# Shaping a nanobody against a bacterial MPN domain

Our target was an MPN domain-containing protein from Bacteroidales, or possibly one domain of it. The site was a patch of beta strands with neighbouring helices and loops.

Target sequence: MQIRSSQDIAKVMAVAFEDCMEHHEEVSVLFLNRQNRVLGISTISKGGMNEATVDIRIILQTALKVHSAGIALSHNHPAGTALPSSQDIELTRKIKMGCQAIGIDLLDHLIITSDSYSSFADEGLL

Starting nanobody: QVQLVESGGGSVQAGGSLRLSCAASGQTSSIKVFGWFRQAPGKEREGVAALATSNGRTYYADSVKGRFTVSLDNAKNTVYLQMNSLKPEDTALYYCAADVTGDVLSLEPEVYDYWGQGTQVTVSA

This is the structural model for those sequences.
């Protein structure tokens, strides 16, 4: 599948959170080539968006292993709000810095709920 | 080391169904992702479906989504590909693959460490 918008990312990621949407937070990463085609998806945390459960080194290592040109980050909010926390914003910034250092793009970060999603890129937070 | 053996291939008319099996042996606890791939004559090998062993999550190629289902029997170390509503363009040699180094649901063949020998699926019009 080729990614052209945040809606395309949300569509691919909706299946990843189907089992946990209202129960607990999970974090997943979508890996893309230079043509924005999906190379794969990985679930990297079952404990939410924080430094204790999200290992940036594993994200970057995996991105390199599959020859990514870009990645998209997503996680769900069981509480039903698609608004990012300050922790979400800070960790996203660190991941973006890491991607830039190794020559890949962080294309977006989606926060997904049962009813909706928000996109860091669409909101100007990236 | 991991060994993979596919079975269940055969000939079927369009609209029919087949279930492929892939029995894993050896160091099977190291397998993080199973993948199904296929290769038609004169074409490159393409990814069909993938399954992560840690959470059972799956990812499908657009061409097979809604028709094919991948599943895992942990007790038997066997991954299955249920293929429904088969079309002539599904005709190919089908391969099972295993990734023991990463945890990425991927349709890219270079991600996978171990491969089976393949089982032929032929769908006639």
């Amino acid at each position: 599948m080729q990614i052209r918008s945040s809606q395309d990312i949300a569509k691919v990621m909706a299946v990843a959170f189907e089992d946990c949407m209202e129960h607990h937070e999970e974090v997943s990463v979508l890996f893309l080539n230079r043509q924005n085609r999906v190379l794969g998806i990985s679930t990297i945390s079952k404990g939410g968006m924080n430094e204790a459960t999200v290992d940036i080194r594993i994200i970057l290592q995996t991105a390199l292993k599959v020859h990514s040109a870009g990645i998209a980050l997503s996680h769900n909010h069981p509480a039903g709000t698609a608004l990012p926390s300050s922790q979400d914003i800070e960790l996203t910034r660190k991941i973006k810095m890491g991607c830039q250092a190794i020559g890949i793009d962080l294309l977006d970060h989606l926060i997904i709920t049962s009813d909706s999603y928000s996109s860091f890129a669409d909101e100007g937070l990236l | 080391q991991v060994q993979l053996v596919e079975s269940g291939g055969g000939s079927v008319q369009a609209g029919g169904s087949l279930r492929l099996s892939c029995a894993a042996s050896g160091q099977t606890s190291s397998i993080k992702v199973f993948g199904w791939f296929r290769q038609a004559p004169g074409k490159e090998r393409e990814g069909v479906a993938a399954l992560a062993t840690s959470n059972g999550r799956t990812y499908y190629a657009d061409s097979v989504k809604g028709r094919f289902t991948v599943s895992l029997d942990n007790a038997k170390n066997t991954v299955y590909l249920q293929m429904n509503s088969l079309k002539p363009e599904d005709t190919a040699l089908y391969y099972c693959a295993a990734d023991v180094t990463g945890d990425v649901l991927s349709l890219e063949p270079e991600v996978y460490d171990y491969w089976g020998q393949g089982t032929q699926v032929t769908v006639s019009a």

All structures and effects here were computed predictions, not measurements, and real binding may differ. Numbering runs sequentially along each chain rather than following an antibody scheme.

Let's get our bearings. The nanobody's CDR3 loop lay along the target strand from L39 to S42 and reached K65 and V66 on a target helix. Its CDR2 loop met the target's A16, E26, V38 and T43. Each round modified the best design so far, which we'll call the reference.

## 1. L105W+S106F

We began in CDR3 with L105W+S106F, which was expected to reduce affinity sharply. The binder's L105 had rested against target I41, their backbones hydrogen-bonded, while S106 had bonded to the backbone of target L39. With two aromatic rings here, the nanobody could not be placed reliably. Crowding or the missing hydroxyl may have been responsible, and we kept the starting design.

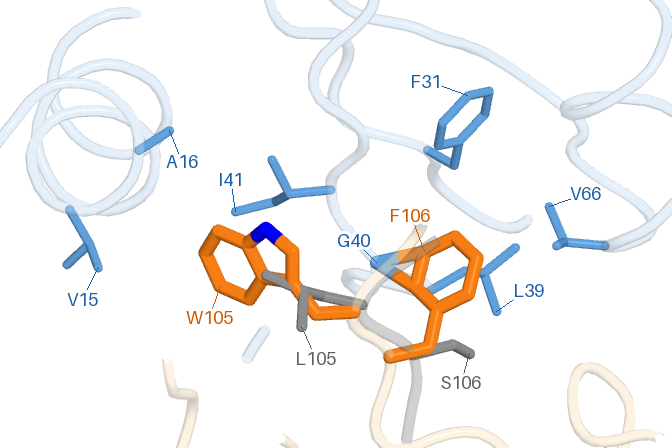
L105W+S106F, with old side chains gray, new ones orange and target residues, including F31, L39, I41 and V66, blue. Each close-up shows one of several predicted models, with close polar atoms joined by dashes; the text follows the consensus of the predictions, so the two can differ.

## 2. T101P+S106N

Next came T101P+S106N in CDR3, expected to reduce affinity greatly. The original residues had hydrogen-bonded to the target's K65 and L39, and the variant gave no trustworthy arrangement to inspect. Proline restricts a backbone and asparagine reaches farther than serine, so either might have disturbed the loop.

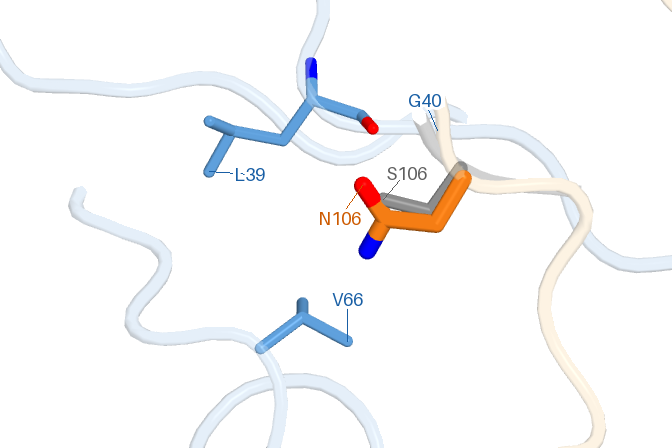
S106N beside target residues L39, G40 and V66.

## 3. V100T+L105M

The CDR3 pair V100T+L105M was expected to enhance affinity, and it became the reference. Position 100 had no consistent target contact before or after, and M105 kept leucine's backbone bond and packing with target I41. In CDR2, Y59 now touched I41 too, while R57 gained a salt bridge to target D19 but lost its packing on A16 and its bond to T43. Flexible methionine may have fitted better, though neither replacement was tested alone.

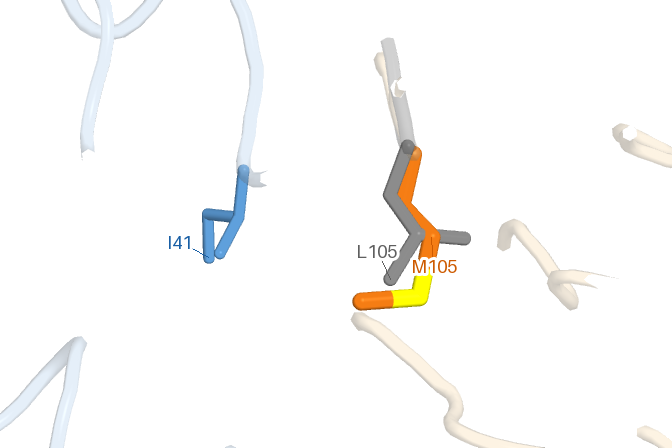
L105M next to the target's I41.

## 4. G102I

On its own, G102I in CDR3 was expected to enhance affinity, so we carried it forward. Glycine had only grazed target K65, whereas isoleucine nestled against both T62 and K65 on the helix. Remember that threonine's methyl group and lysine's long stem offer nonpolar surface, which the new side chain probably covered. The binder's R57 also recovered its lost contacts with A16 and T43.

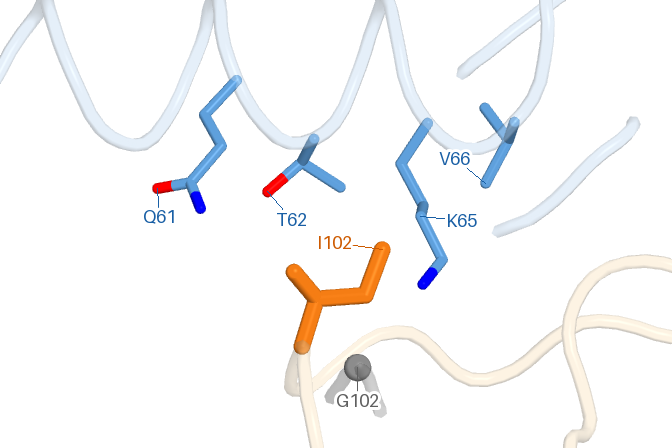
G102I with target residues Q61, T62, K65 and V66.

## 5. S106I+E110D

Staying in CDR3, S106I+E110D was expected to reduce affinity markedly and was set aside. I106 traded serine's hydrogen bond for packing on the target's L39 and V66. D110 brushed target H67, where glutamate had had no steady partner. The binder's L107 gained a backbone bond to L39, but N55, R57 and I102 each lost contact of some kind. Added nonpolar bulk may have been poor compensation for the hydroxyl.

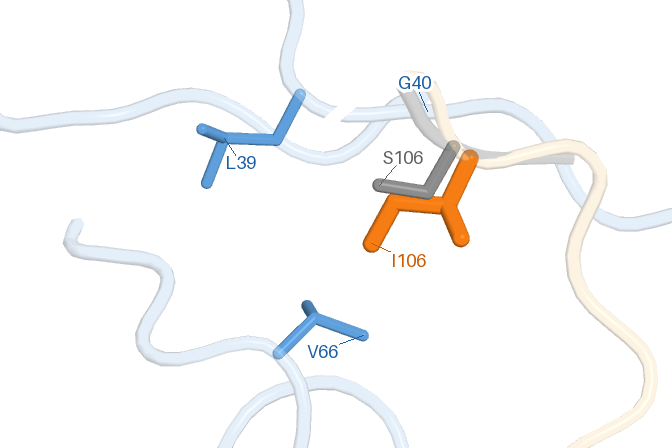
S106I among the target's L39, G40 and V66.

## 6. Y59T+S106A

Y59T+S106A, spanning CDR2 and CDR3, was expected to reduce affinity by a wide margin. Tyrosine had lain against the target's V38 and I41, while the shorter threonine made no lasting contact. Alanine, lacking a hydroxyl, lost the bond to target L39 and scarcely reached it. Either loss could explain the result, and the reference stood.

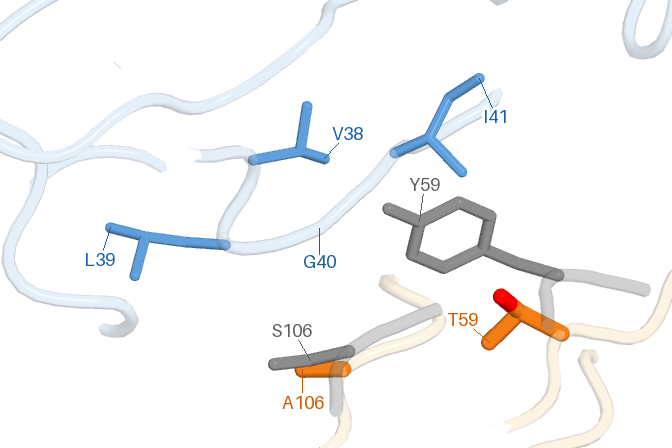
Y59T+S106A along target residues V38 to I41.

## 7. S54A+M105I

With S54A+M105I, in CDR2 and CDR3, the expectation was greatly reduced affinity. Position 54 lost only a glancing touch on target K46, and I105 retained both the backbone bond and the packing with I41. Elsewhere, the binder's R57 parted from D19, and Y59 from V38. Isoleucine's branch near the backbone may have shifted the fit, but the local contacts explained little.

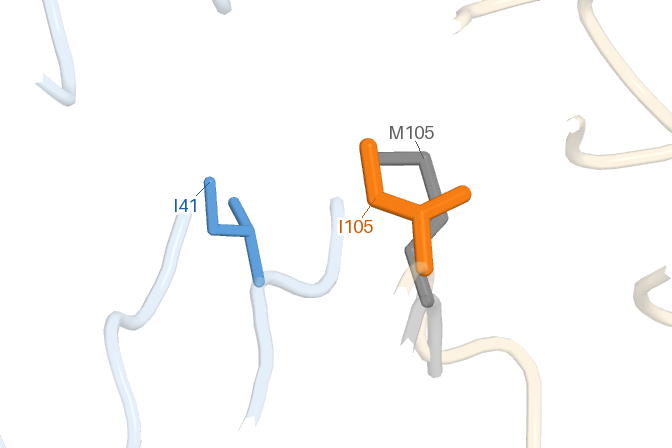
M105I against target residue I41.

## 8. T53A

The CDR2 replacement T53A was expected to leave affinity about unchanged and was not adopted. Neither threonine nor alanine engaged the target consistently, which suggested that the hydroxyl and methyl groups removed had contributed little.

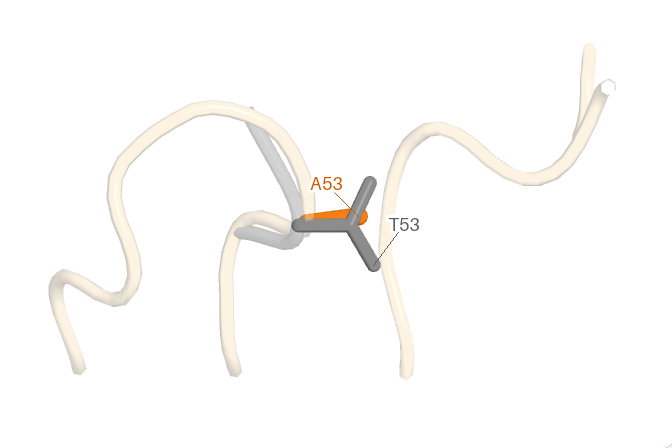
T53A, with no target residue near enough to be drawn.

## 9. Y59I+D103I

Y59I+D103I, in CDR2 and CDR3, was expected to reduce affinity severely. Y59 had covered the target's V38 and I41, and D103 had used its backbone to bond with target S42. The variant had no dependable pose, so we could only speculate that losing the ring, or swapping a charge for a branched hydrocarbon, upset the fit.

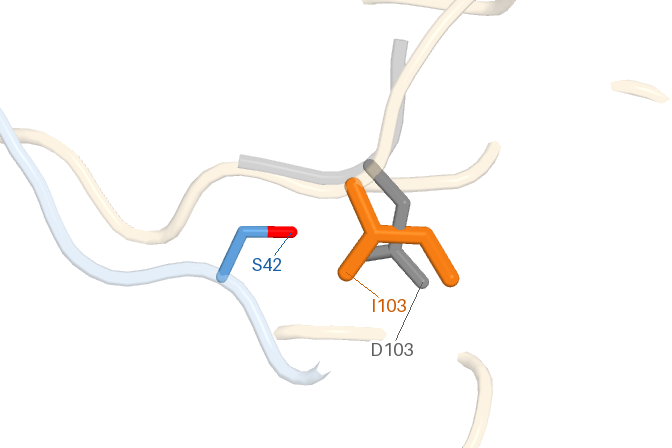
D103I near the target's S42.

## 10. D99Y+S106T

Together, the CDR3 replacements D99Y+S106T were expected to reduce affinity steeply. D99 had only skimmed target K65 in the reference, tyrosine found no stable partner, and the binder's T101 lost its bond to K65. Notice that T106 preserved the bond to the target's L39 backbone, so that bond alone was not enough. The bulky ring or the extra methyl group may have distorted the loop.

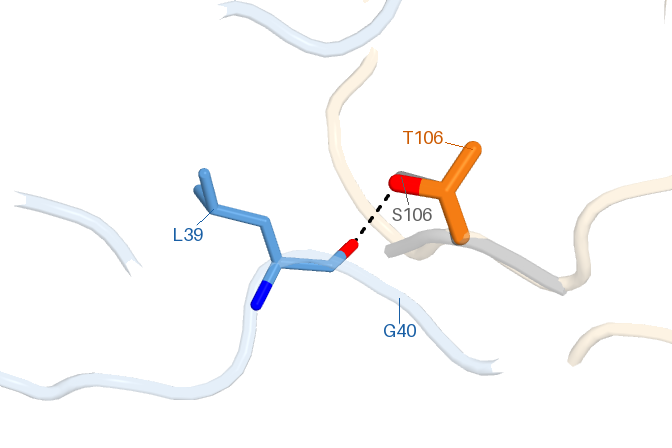
S106T alongside target residues L39 and G40.

## 11. N55H

For N55H in CDR2, expected affinity stayed about the same. Histidine kept asparagine's hydrogen bond to target T43 and added packing against T43 and K46, while the binder's E108 formed a salt bridge with target R37. The extra contacts brought no evident benefit, and we retained asparagine.

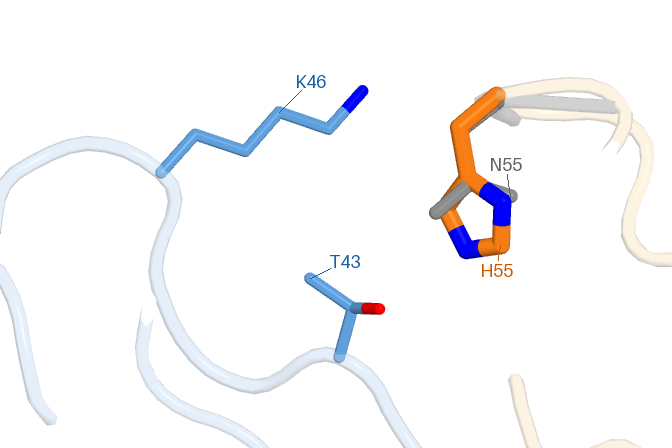
N55H with the target's T43 and K46.

## 12. L107A

L107A in CDR3 was expected to reduce affinity heavily, leaving the round 4 reference in place. Both leucine and alanine hardly touched target L39, so we had to look elsewhere. The binder's Y59 came away from V38 and I41, and R57 stopped packing on A16, although V104 and D113 gained contacts. Leucine may have supported the nanobody's own loops and thereby positioned other residues.

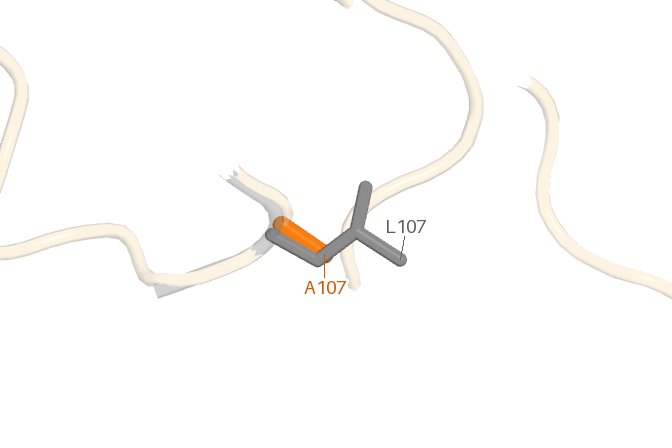
L107A, shown without target residues because none lay close enough.

## 13. T101I+E110H

T101I+E110H, both in CDR3, was expected to enhance affinity and gave us a new reference. I101 gave up threonine's hydrogen bond to target K65. However, where E110 had made no steady contact, H110 bonded to the target's K65 backbone and to H67, and also leaned against H67. Histidine's ring can pack and hydrogen-bond at once, which plausibly suited this helix end. The binder's V104 gained packing on I41 as well.

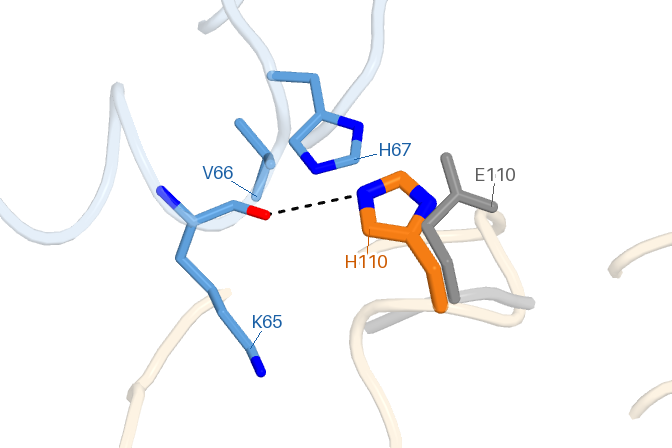
E110H beside target residues K65, V66 and H67.

## 14. H110E

Restoring glutamate with H110E, while keeping I101, was expected to reduce affinity strongly. Position 110 lost its hold on the target's K65 and H67, the binder's I102 left Q61 and T62, and V104 also left T62. This isolated histidine's value in the reference and suggested that it helped seat CDR3 against the helix. H110 stayed.

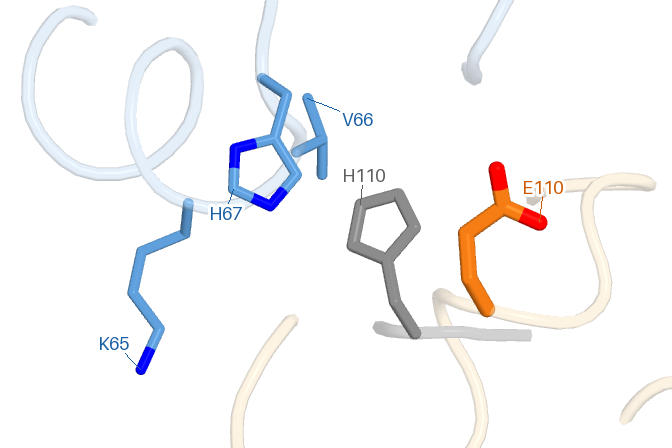
H110E near the target's K65, V66 and H67.

## 15. R57N+M105L

R57N+M105L, in CDR2 and CDR3, was expected to reduce affinity and was not kept. Arginine had formed salt bridges with the target's D19 and E26 and hydrogen bonds with T43 and the A16 backbone. Short, neutral asparagine merely grazed A16 and T43. L105 kept the backbone bond to I41 but lost the packing. Losing the charge was a plausible cause, though the replacements could not be separated.

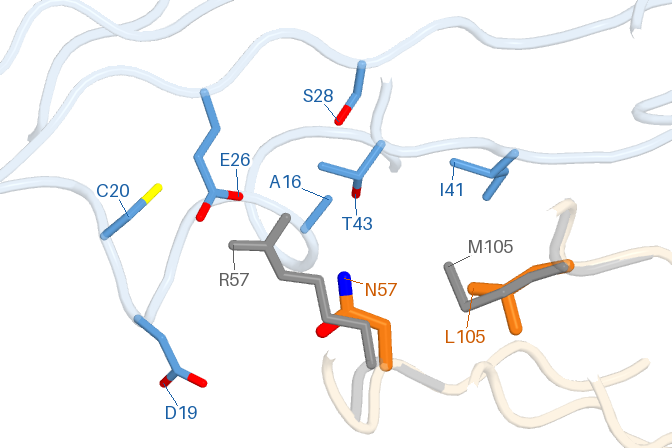
R57N+M105L with target residues including A16, D19, E26, I41 and T43.

## The resulting design

The best design overall came from round 13. It carried V100T+T101I+G102I+L105M+E110H, a combination expected to enhance affinity greatly over the start, and its interface was predicted with confidence.

Final sequence: QVQLVESGGGSVQAGGSLRLSCAASGQTSSIKVFGWFRQAPGKEREGVAALATSNGRTYYADSVKGRFTVSLDNAKNTVYLQMNSLKPEDTALYYCAADTIIDVMSLEPHVYDYWGQGTQVTVSA

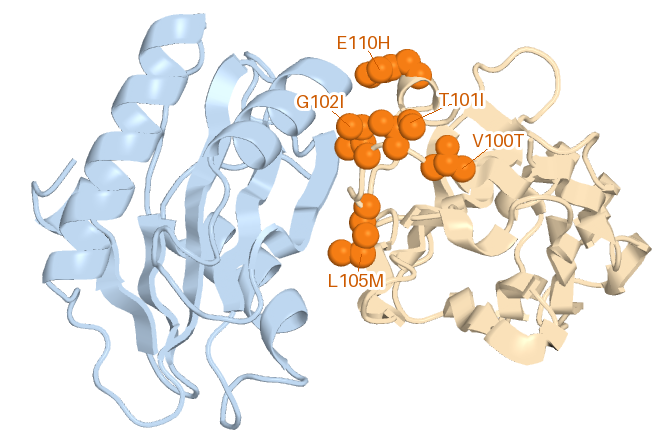
The whole final complex, with the target pale blue, the binder pale orange and side chains that differ from the start as orange spheres.

## What this target wanted from a binder

So what should you take away? Along the target's L39 to S42 strand, the predictions favored a CDR3 held by backbone bonds from D103 and M105 and a hydrogen bond from the small, polar S106. Toward the target helix, they favored nonpolar side chains at binder positions 102, 104 and 111, with histidine at 110 to meet K65 and H67. Single replacements supported I102, H110 and also L107, despite its minimal contact.

In CDR2, the preferred designs had a long, positive R57 facing the target's D19 and E26, an aromatic Y59 over V38 and I41, and asparagine or histidine at 55 to bond with T43.

The predictions argued against glycine at 102, alanine at 107 and glutamate at 110. Variants with tryptophan or isoleucine at 105, or with any of the replacements tried at 57, 59 or 106, also fared worse. Those always came with a second change, so treat them as cautions rather than rules.